Interviewer: What surface of the target does the binder cover?

Designer: The target is a cupin from Betaproteobacteria. The binder pairs a strand with the edge of one of its sheets and lays a helix across the largely hydrophobic face. Every structure here is a prediction, and every outcome is inferred from those structures rather than measured.

Interviewer: The target sequence is MSMHLMTIPPGAKSEPHYHVGYETGIYVLVGKVLTRWGAKLENEVISEAGEFLFIPAGVPHEAINLSTTEAARAVVARNHPAEQDQIQPYVAE

The starting binder, our first template, is SSDVRYQFPVRDENGRLMRGEIDENGKETLTPIEKPGEPVVFRRIAYSAEELESEEALEELMEEMMEMMEAIREYMEENQ

A model of the two together, with the target as the first chain:
């Protein structure tokens, strides 16, 4: 299990990606995060402070801070063996 | 403030994992997960922003996250 703090600046997003064989947990500490997910990034879910988002292995996703003025901060956990942490870039289509 | 509190992970009488939802009146209710292969948002016992400023509170959150991740993974494996 790996965990790290993530800050998404105002108006920023992460690159679309997915995790091979590992799940992702995201607990929002401050702010509000829109997560798009699925093969065409067609689904949306919103996580606010106090909420935990679970993303199954192999599900493409990107995280977006909808605020133009406030940073979003979260704890990100990946449930993986230490020697098999693989993150793959994903282009929707 | 929220009046809804529950110990996570929570299962219903049929063994399904529950998640929190906020209704139109701001009330939190528990709903079972219906689609175990999809991303899902869980609401937990709330922490205030001030509580999460301490290293001790953050460590407790991380331990809870580990427990939640393992419980959800086990549930997803059982229901594939």
């Amino acid at each position: 299990m790996s965990m790290h703090l993530m800050t998404i600046p105002p108006g920023a997003k992460s690159e679309p990606h997915y995790h091979v064989g590992y799940e992702t947990g995201i607990y929002v500490l401050v702010g509000k995060v829109l997560t798009r997910w699925g093969a065409k990034l067609e689904n949306e879910v919103i996580s606010e402070a106090g909420e935990f988002l679970f993303i199954p292995a192999g599900v493409p996703h990107e995280a977006i801070n909808l605020s133009t003025t406030e940073a979003a901060r979260a704890v990100v956990a990946r449930n993986h063996p230490a020697e098999q942490d693989q993150i793959q870039p994903y282009v929707a289509e | 403030s929220s009046d809804v509190r529950y110990q996570f992970p929570v299962r219903d009488e049929n063994g399904r994992l529950m998640r929190g939802e906020i209704d139109e009146n701001g009330k939190e209710t528990l709903t079972p997960i219906e689609k175990p292969g999809e991303p899902v948002v869980f609401r937990r016992i709330a922490y205030s922003a001030e509580e999460l400023e301490s290293e001790e509170a953050l460590e407790e959150l991380m331990e809870e996250m580990m427990e939640m991740m393992e419980a959800i993974r086990e549930y997803m494996e059982e229901n594939q």

Edited residues are always the binder's, and the residues they touch are the target's. What about arginine in place of Pro36, leucine in place of Phe42, glycine in place of Tyr47 and alanine in place of Leu58?

Designer: Phe42 pairs its backbone with target Phe52 and rests against its ring; the others graze the target. Predicted affinity decreases. No reliable pose emerges, so lost aromatic packing is only a possible cause.

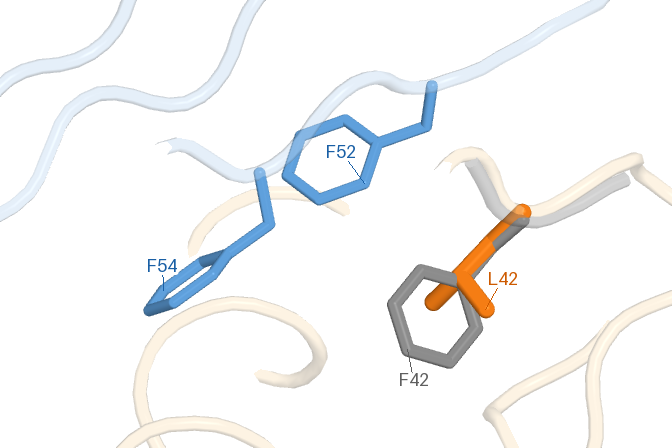
Leucine in place of Phe42 near target Phe52 and Phe54, with the old side chain gray, the new orange and the target blue. Throughout, dashed lines are the polar contacts of just the one model drawn; the description keeps to bonds found in a majority of the models.

Interviewer: And glycine in place of Pro39, proline in place of Leu61 and leucine in place of Ile72?

Designer: Pro39 nestles among target Trp37, Ile55, Pro56 and Val59. Leu61 touches Tyr27, and Ile72 touches Phe52 and Phe54. The step ranks far worse, with no dependable pose. Glycine may loosen the loop, and proline may disrupt the helix.

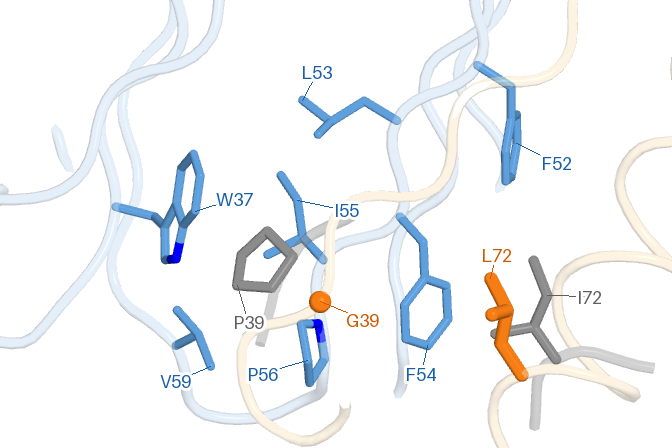
Glycine in place of Pro39 and leucine in place of Ile72, near target Trp37, Phe54 and Pro56.

Interviewer: Methionine in place of Glu28, tryptophan in place of Gly37 and phenylalanine in place of Arg44?

Designer: Glu28 has no steady partner, Gly37 brushes Pro56 and Val59, and Arg44 leans on Tyr27. This is predicted to boost binding and becomes the template. Phe44 packs against Tyr27 and adds backbone hydrogen bonds to it and Gly50, while the other two gain nothing and some packing elsewhere is lost. The ring may settle the strand's end, though no variant isolates it.

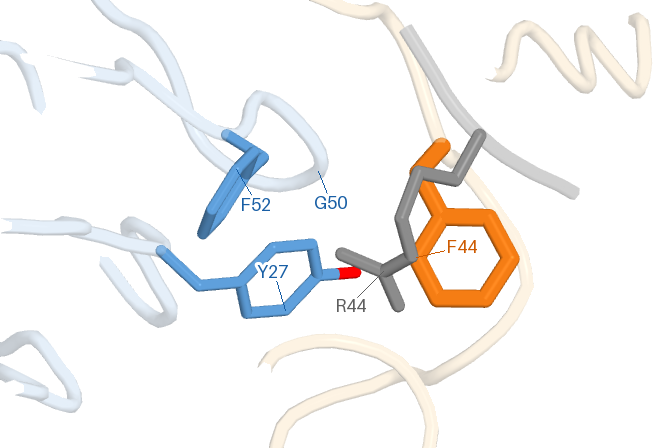
Phenylalanine in place of Arg44 beside target Tyr27, Gly50 and Phe52.

Interviewer: Valine in place of Pro36, phenylalanine in place of both Leu52 and Leu58, and alanine in place of Leu61?

Designer: Only Leu61 packs firmly, against Tyr27. The variant badly underperforms in silico. Its placement is uncertain, but alanine could leave a gap while the new rings crowd their neighbours.

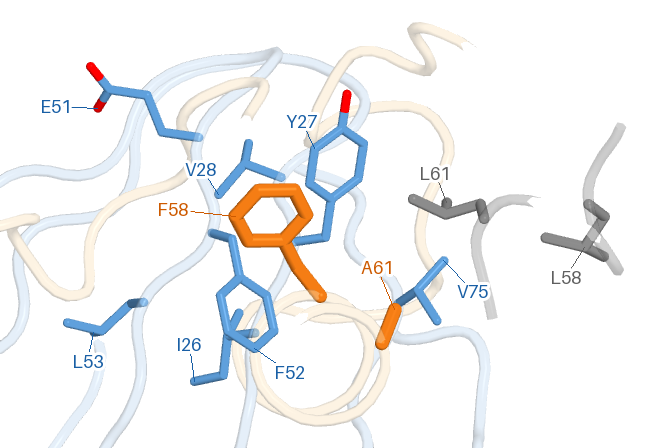
Alanine in place of Leu61 and phenylalanine in place of Leu58, overlaid on the earlier pose near target Tyr27 and Val75.

Interviewer: Aspartate in place of Glu38, lysine in place of Phe42, arginine in place of Ile45 and histidine in place of Met65?

Designer: Glu38 touches target Trp37, Phe42 touches Phe52, Ile45 touches Gly50, and Met65 lies across Tyr27, Phe52 and Val75. Predicted affinity decreases sharply, without a trustworthy pose. Polar groups probably suit that oily face poorly.

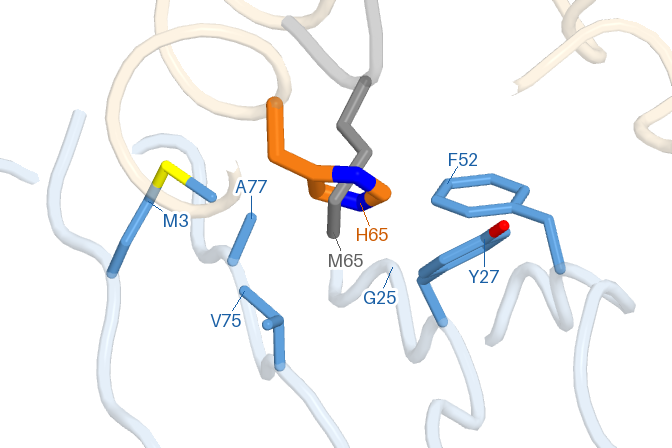
Histidine in place of Met65 near target Tyr27, Phe52 and Val75.

Interviewer: Methionine in place of Val40, leucine in place of both Phe42 and Phe44, and aspartate in place of Met65?

Designer: The first three hydrogen-bond through their backbones to the target's edge strand, and Met65 covers the sheet face. This is expected to hurt greatly. The binder finds no clear position; burying aspartate's charge is one plausible cost.

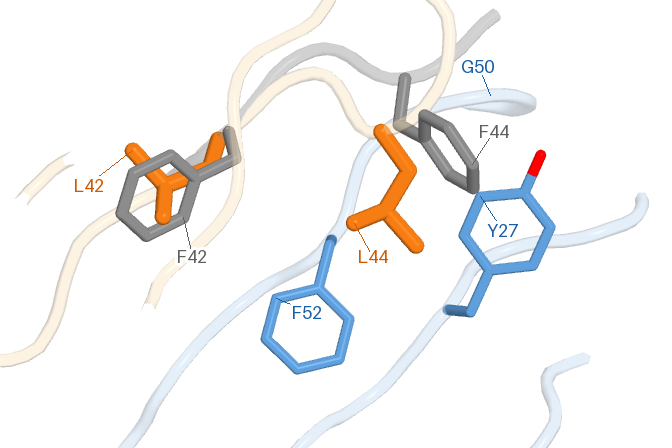
Leucine in place of Phe42 and Phe44 near target Tyr27, Gly50 and Phe52.

Interviewer: Alanine in place of Pro39, methionine in place of Phe42, lysine in place of Arg43 and leucine in place of Phe44?

Designer: Pro39 sits against target Trp37, the phenylalanines against Phe52 and Tyr27, and Arg43 forms a salt bridge with Glu51. It ranks much worse, with the pose unresolved. Losing three rings may leave this segment too flexible.

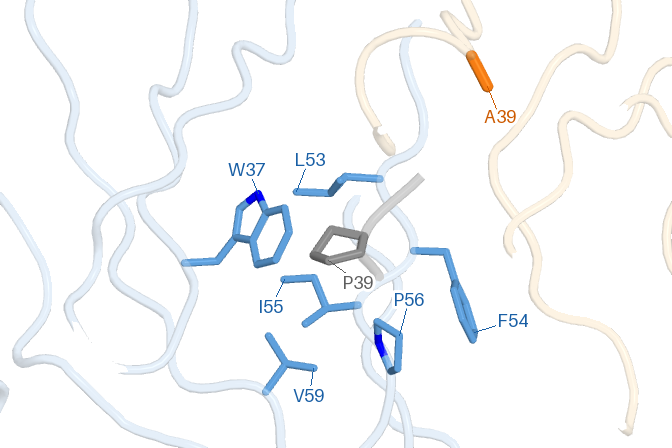
Alanine in place of Pro39, overlaid on the earlier pose near target Trp37, Pro56 and Val59.

Interviewer: Glutamine in place of Pro39, tryptophan in place of Phe44 and lysine in place of Ala46?

Designer: Pro39 fills its hydrophobic niche, Phe44 rests on Tyr27, and Ala46 skims that tyrosine. The step is predicted to diminish binding severely. No pose is convincing, but glutamine lacks proline's rigidity and tryptophan may be too bulky.

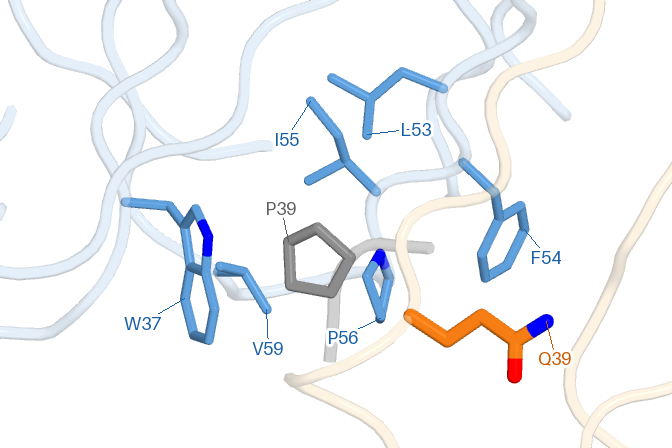
Glutamine in place of Pro39, overlaid on the earlier pose near target Trp37, Ile55 and Pro56.

Interviewer: Leucine in place of Phe42, lysine in place of Tyr47, methionine in place of Leu61 and glutamine in place of Met65?

Designer: Phe42 and Met65 share Phe52, while Leu61, Met65 and, faintly, Tyr47 meet Tyr27. Predicted affinity decreases steeply, and the docking is unreliable. Weaker hydrophobic cover over those target rings could be responsible.

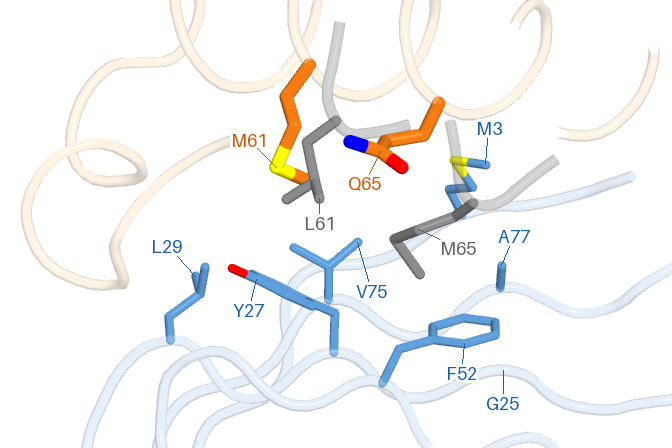
Glutamine in place of Met65 and methionine in place of Leu61, overlaid on the earlier pose near target Tyr27 and Phe52.

Interviewer: Threonine in place of Val10, and leucine in place of both Val40 and Ile72?

Designer: Val10 has no steady target contact, Val40 pairs its backbone with Phe54, and Ile72 packs on that ring. The variant underperforms in silico. Both leucines keep those contacts, but Phe44 loses its hydrogen bond to Tyr27. The contacts don't reveal which edit matters.

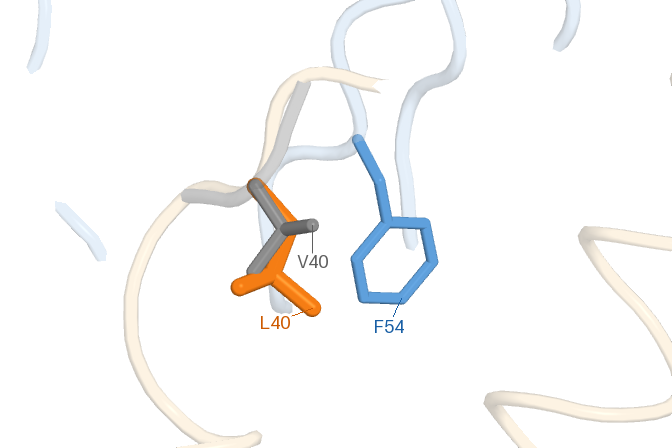
Leucine in place of Val40 beside target Phe54.

Interviewer: Isoleucine in place of each of Pro39, Arg43 and Phe44?

Designer: Their partners include target Trp37, Glu51 and Tyr27, respectively. This is expected to hurt substantially, and no credible pose results. Isoleucine generally likes strands, but may not reproduce the shapes of the flanking loops.

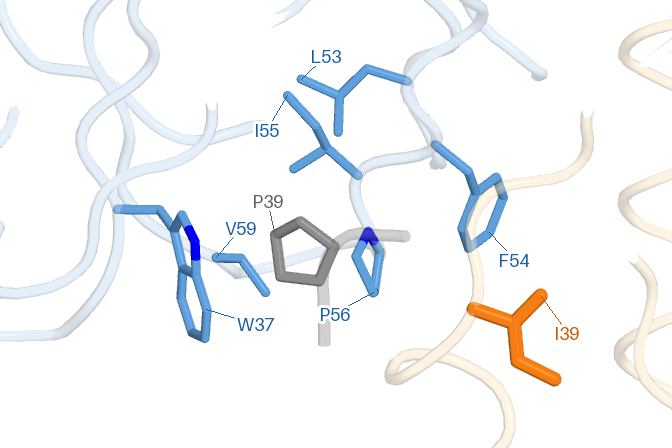
Isoleucine in place of Pro39, overlaid on the earlier pose near target Trp37, Pro56 and Val59.

Interviewer: Threonine in place of the binder's Trp37, isoleucine in place of Glu38, tryptophan in place of Met69 and glutamine in place of the binder's Arg73?

Designer: The first grazes Pro56 and Val59, and Glu38 touches target Trp37. Met69 reaches into a patch including Gly25, Phe52 and Ala77, while binder Arg73 meets Glu23 and Asn79. The step ranks far worse. The pose is doubtful, but rigid tryptophan may not fit where methionine bends.

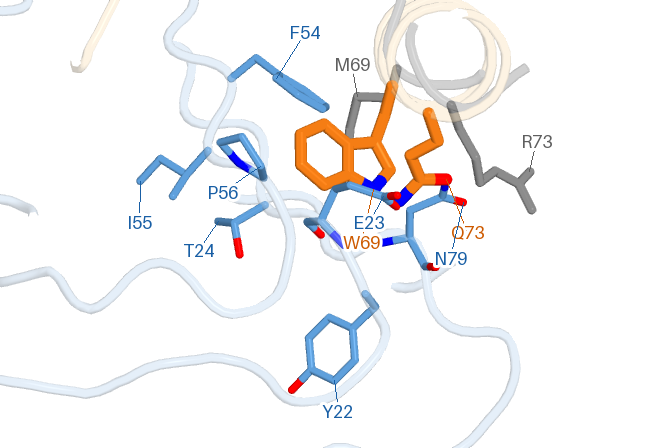
Tryptophan in place of Met69 and glutamine in place of binder Arg73, overlaid on the earlier pose near target Glu23, Phe54 and Asn79.

Interviewer: Alanine in place of Pro36, valine in place of Pro39, glutamine in place of Ala46 and proline in place of Ala49?

Designer: Of these, only Pro39 makes substantial contact, in its niche by target Trp37. Predicted affinity decreases greatly, with no settled pose. Removing both prolines may relax the loop leading into the strand.

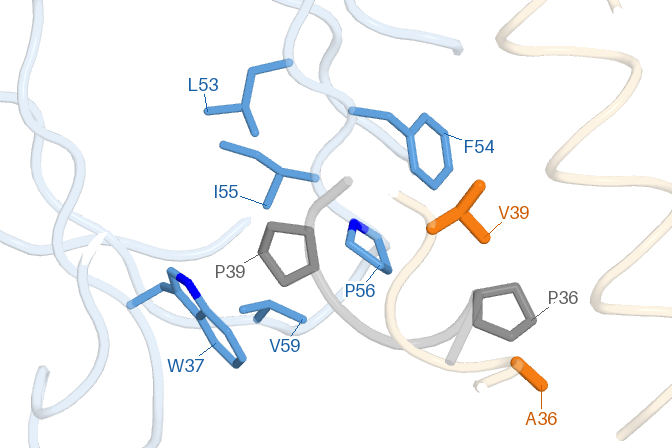
Valine in place of Pro39 and alanine in place of Pro36, overlaid on the earlier pose near target Trp37 and Pro56.

Interviewer: Leucine in place of Val40 and glutamate in place of Ala49?

Designer: Val40 bonds to Phe54 through its backbone, and Ala49 has no steady partner. The pair outperforms the template in silico and replaces it. Leu40 adds packing on Phe54, and Glu49 forms a salt bridge with target Arg73. Elsewhere Leu61 gains Val75, while Phe42 stops packing on Phe52. Leu40 also appears in a step that ranks worse, so the charge pair is the likelier help, though unproven.

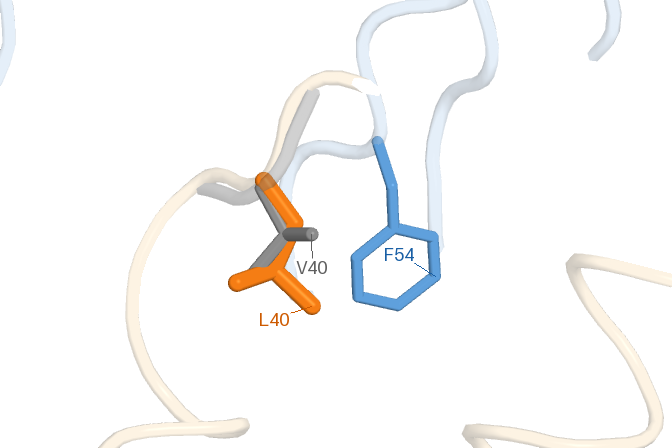
Leucine in place of Val40 next to target Phe54.

Interviewer: Phenylalanine in place of Arg43, and methionine in place of both Phe44 and Ile72?

Designer: Arg43 bridges to Glu51, Phe44 lies against Tyr27 and Phe52, and Ile72 touches Phe54. Predicted affinity is essentially unchanged, so the template stays. Phe43 touches Gly50, and both methionines preserve the packing, though the hydrogen bond to Tyr27 goes. Apparently neither the salt bridge nor a ring at 44 is indispensable.

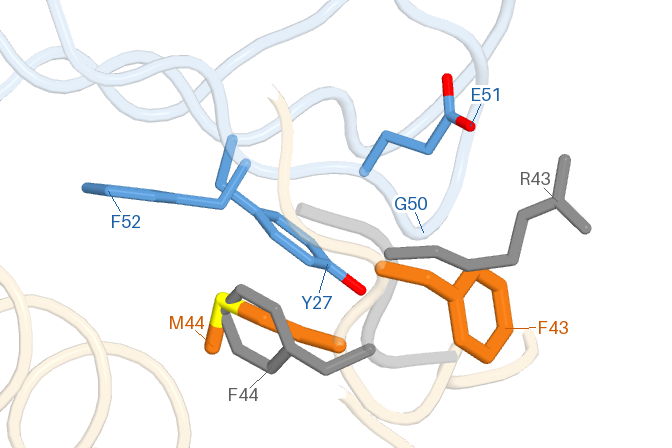
Methionine in place of Phe44 and phenylalanine in place of Arg43, near target Tyr27, Gly50 and Glu51.

Interviewer: Methionine in place of Pro39, arginine in place of both Leu40 and Glu49, and leucine in place of the binder's Arg73?

Designer: Pro39 touches target Trp37, Leu40 touches Phe54, Glu49 pairs with target Arg73, and binder Arg73 meets Glu23. This is predicted to diminish binding heavily. No firm pose appears, but Arg49 would face a like charge.

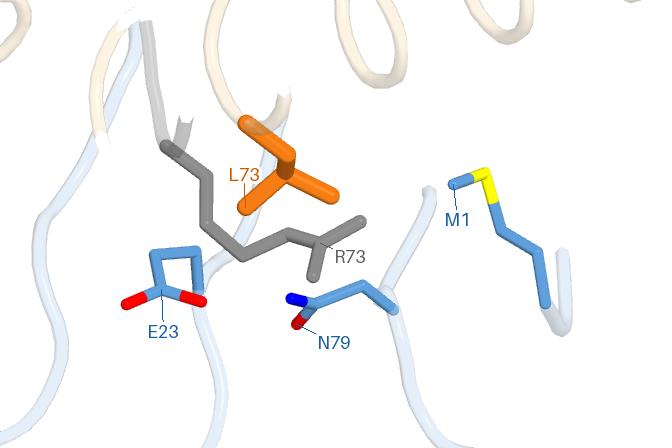
Leucine in place of binder Arg73 near target Met1, Glu23 and Asn79.

Interviewer: Isoleucine in place of both Pro39 and Leu61?

Designer: Pro39 contacts target Trp37, Pro56 and Val59; Leu61 contacts Tyr27 and Val75. The variant ranks far worse and lacks a reliable pose. Both sites stay hydrophobic, which suggests shape matters at one or both.

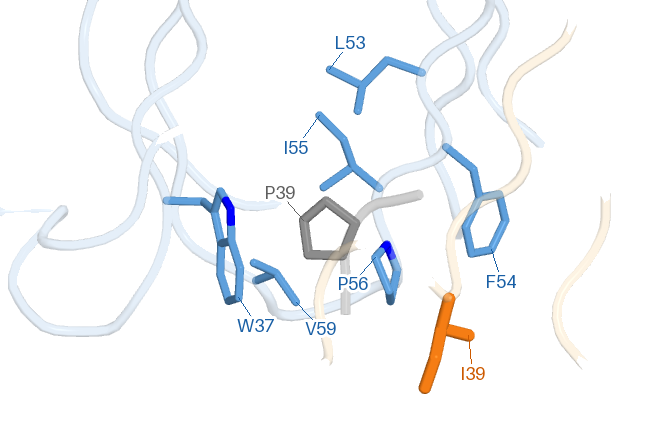
Isoleucine in place of Pro39, overlaid on the earlier pose near target Trp37, Ile55 and Val59.

Interviewer: Glycine in place of the binder's Trp37, proline in place of Ile45, leucine in place of Ala71 and glutamine in place of Met76?

Designer: The first two graze the target, and the others have no steady contact. This is expected to help and becomes the template. The new residues make faint contacts at most, and Arg43 loses its salt bridge, so contacts don't explain the gain. Proline might stiffen the loop after the strand.

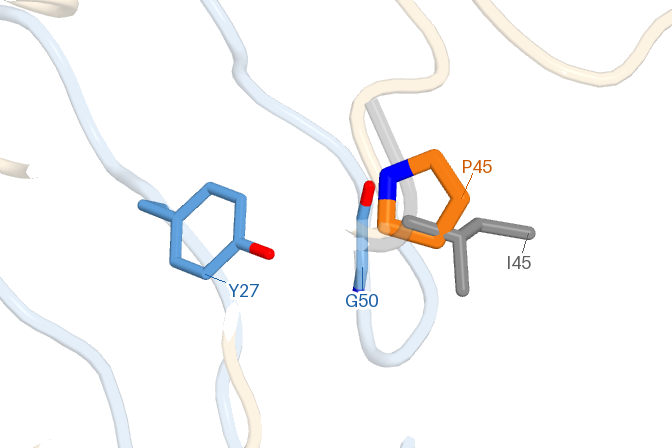
Proline in place of Ile45 near target Tyr27 and Gly50.

Interviewer: Which design ranks best overall?

Designer: That one, which ranks far better than the start and has a confidently predicted interface. It carries Met28, Leu40, Phe44, Pro45, Glu49, Leu71 and Gln76, with Gly37 restored: SSDVRYQFPVRDENGRLMRGEIDENGKMTLTPIEKPGEPLVFRFPAYSEEELESEEALEELMEEMMEMMELIREYQEENQ

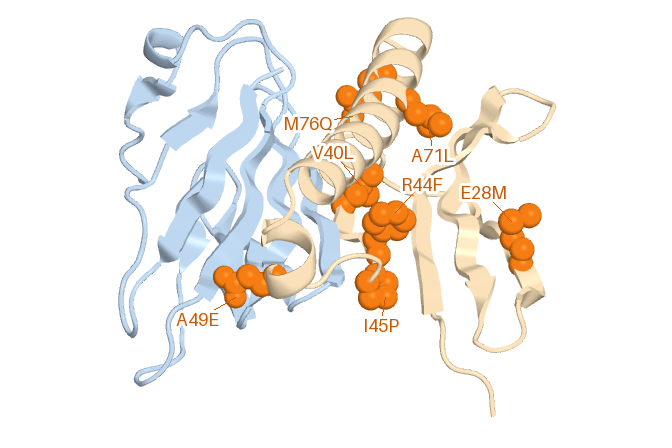
The final complex, with the target pale blue, the binder pale orange and side chains that differ from the start as orange spheres.

Interviewer: What does this target want from a binder?

Designer: The predictions favor backbone pairing from binder positions 40, 42 and 44 to target Phe54, Phe52 and Gly50. They favor proline at 39 against target Trp37, phenylalanine at 42, phenylalanine or possibly methionine at 44, and glutamate at 49 facing target Arg73. On the helix, Leu61, Met65 and Met69 supply hydrophobic cover for the face around target Tyr27 and Phe52, with Ile72 on Phe54.

They disfavor replacing Pro39, Phe42 or Leu61, and putting polar groups at 65, bulk at 69 or positive charge at 49. These edits all come in groups, so each preference remains an inference.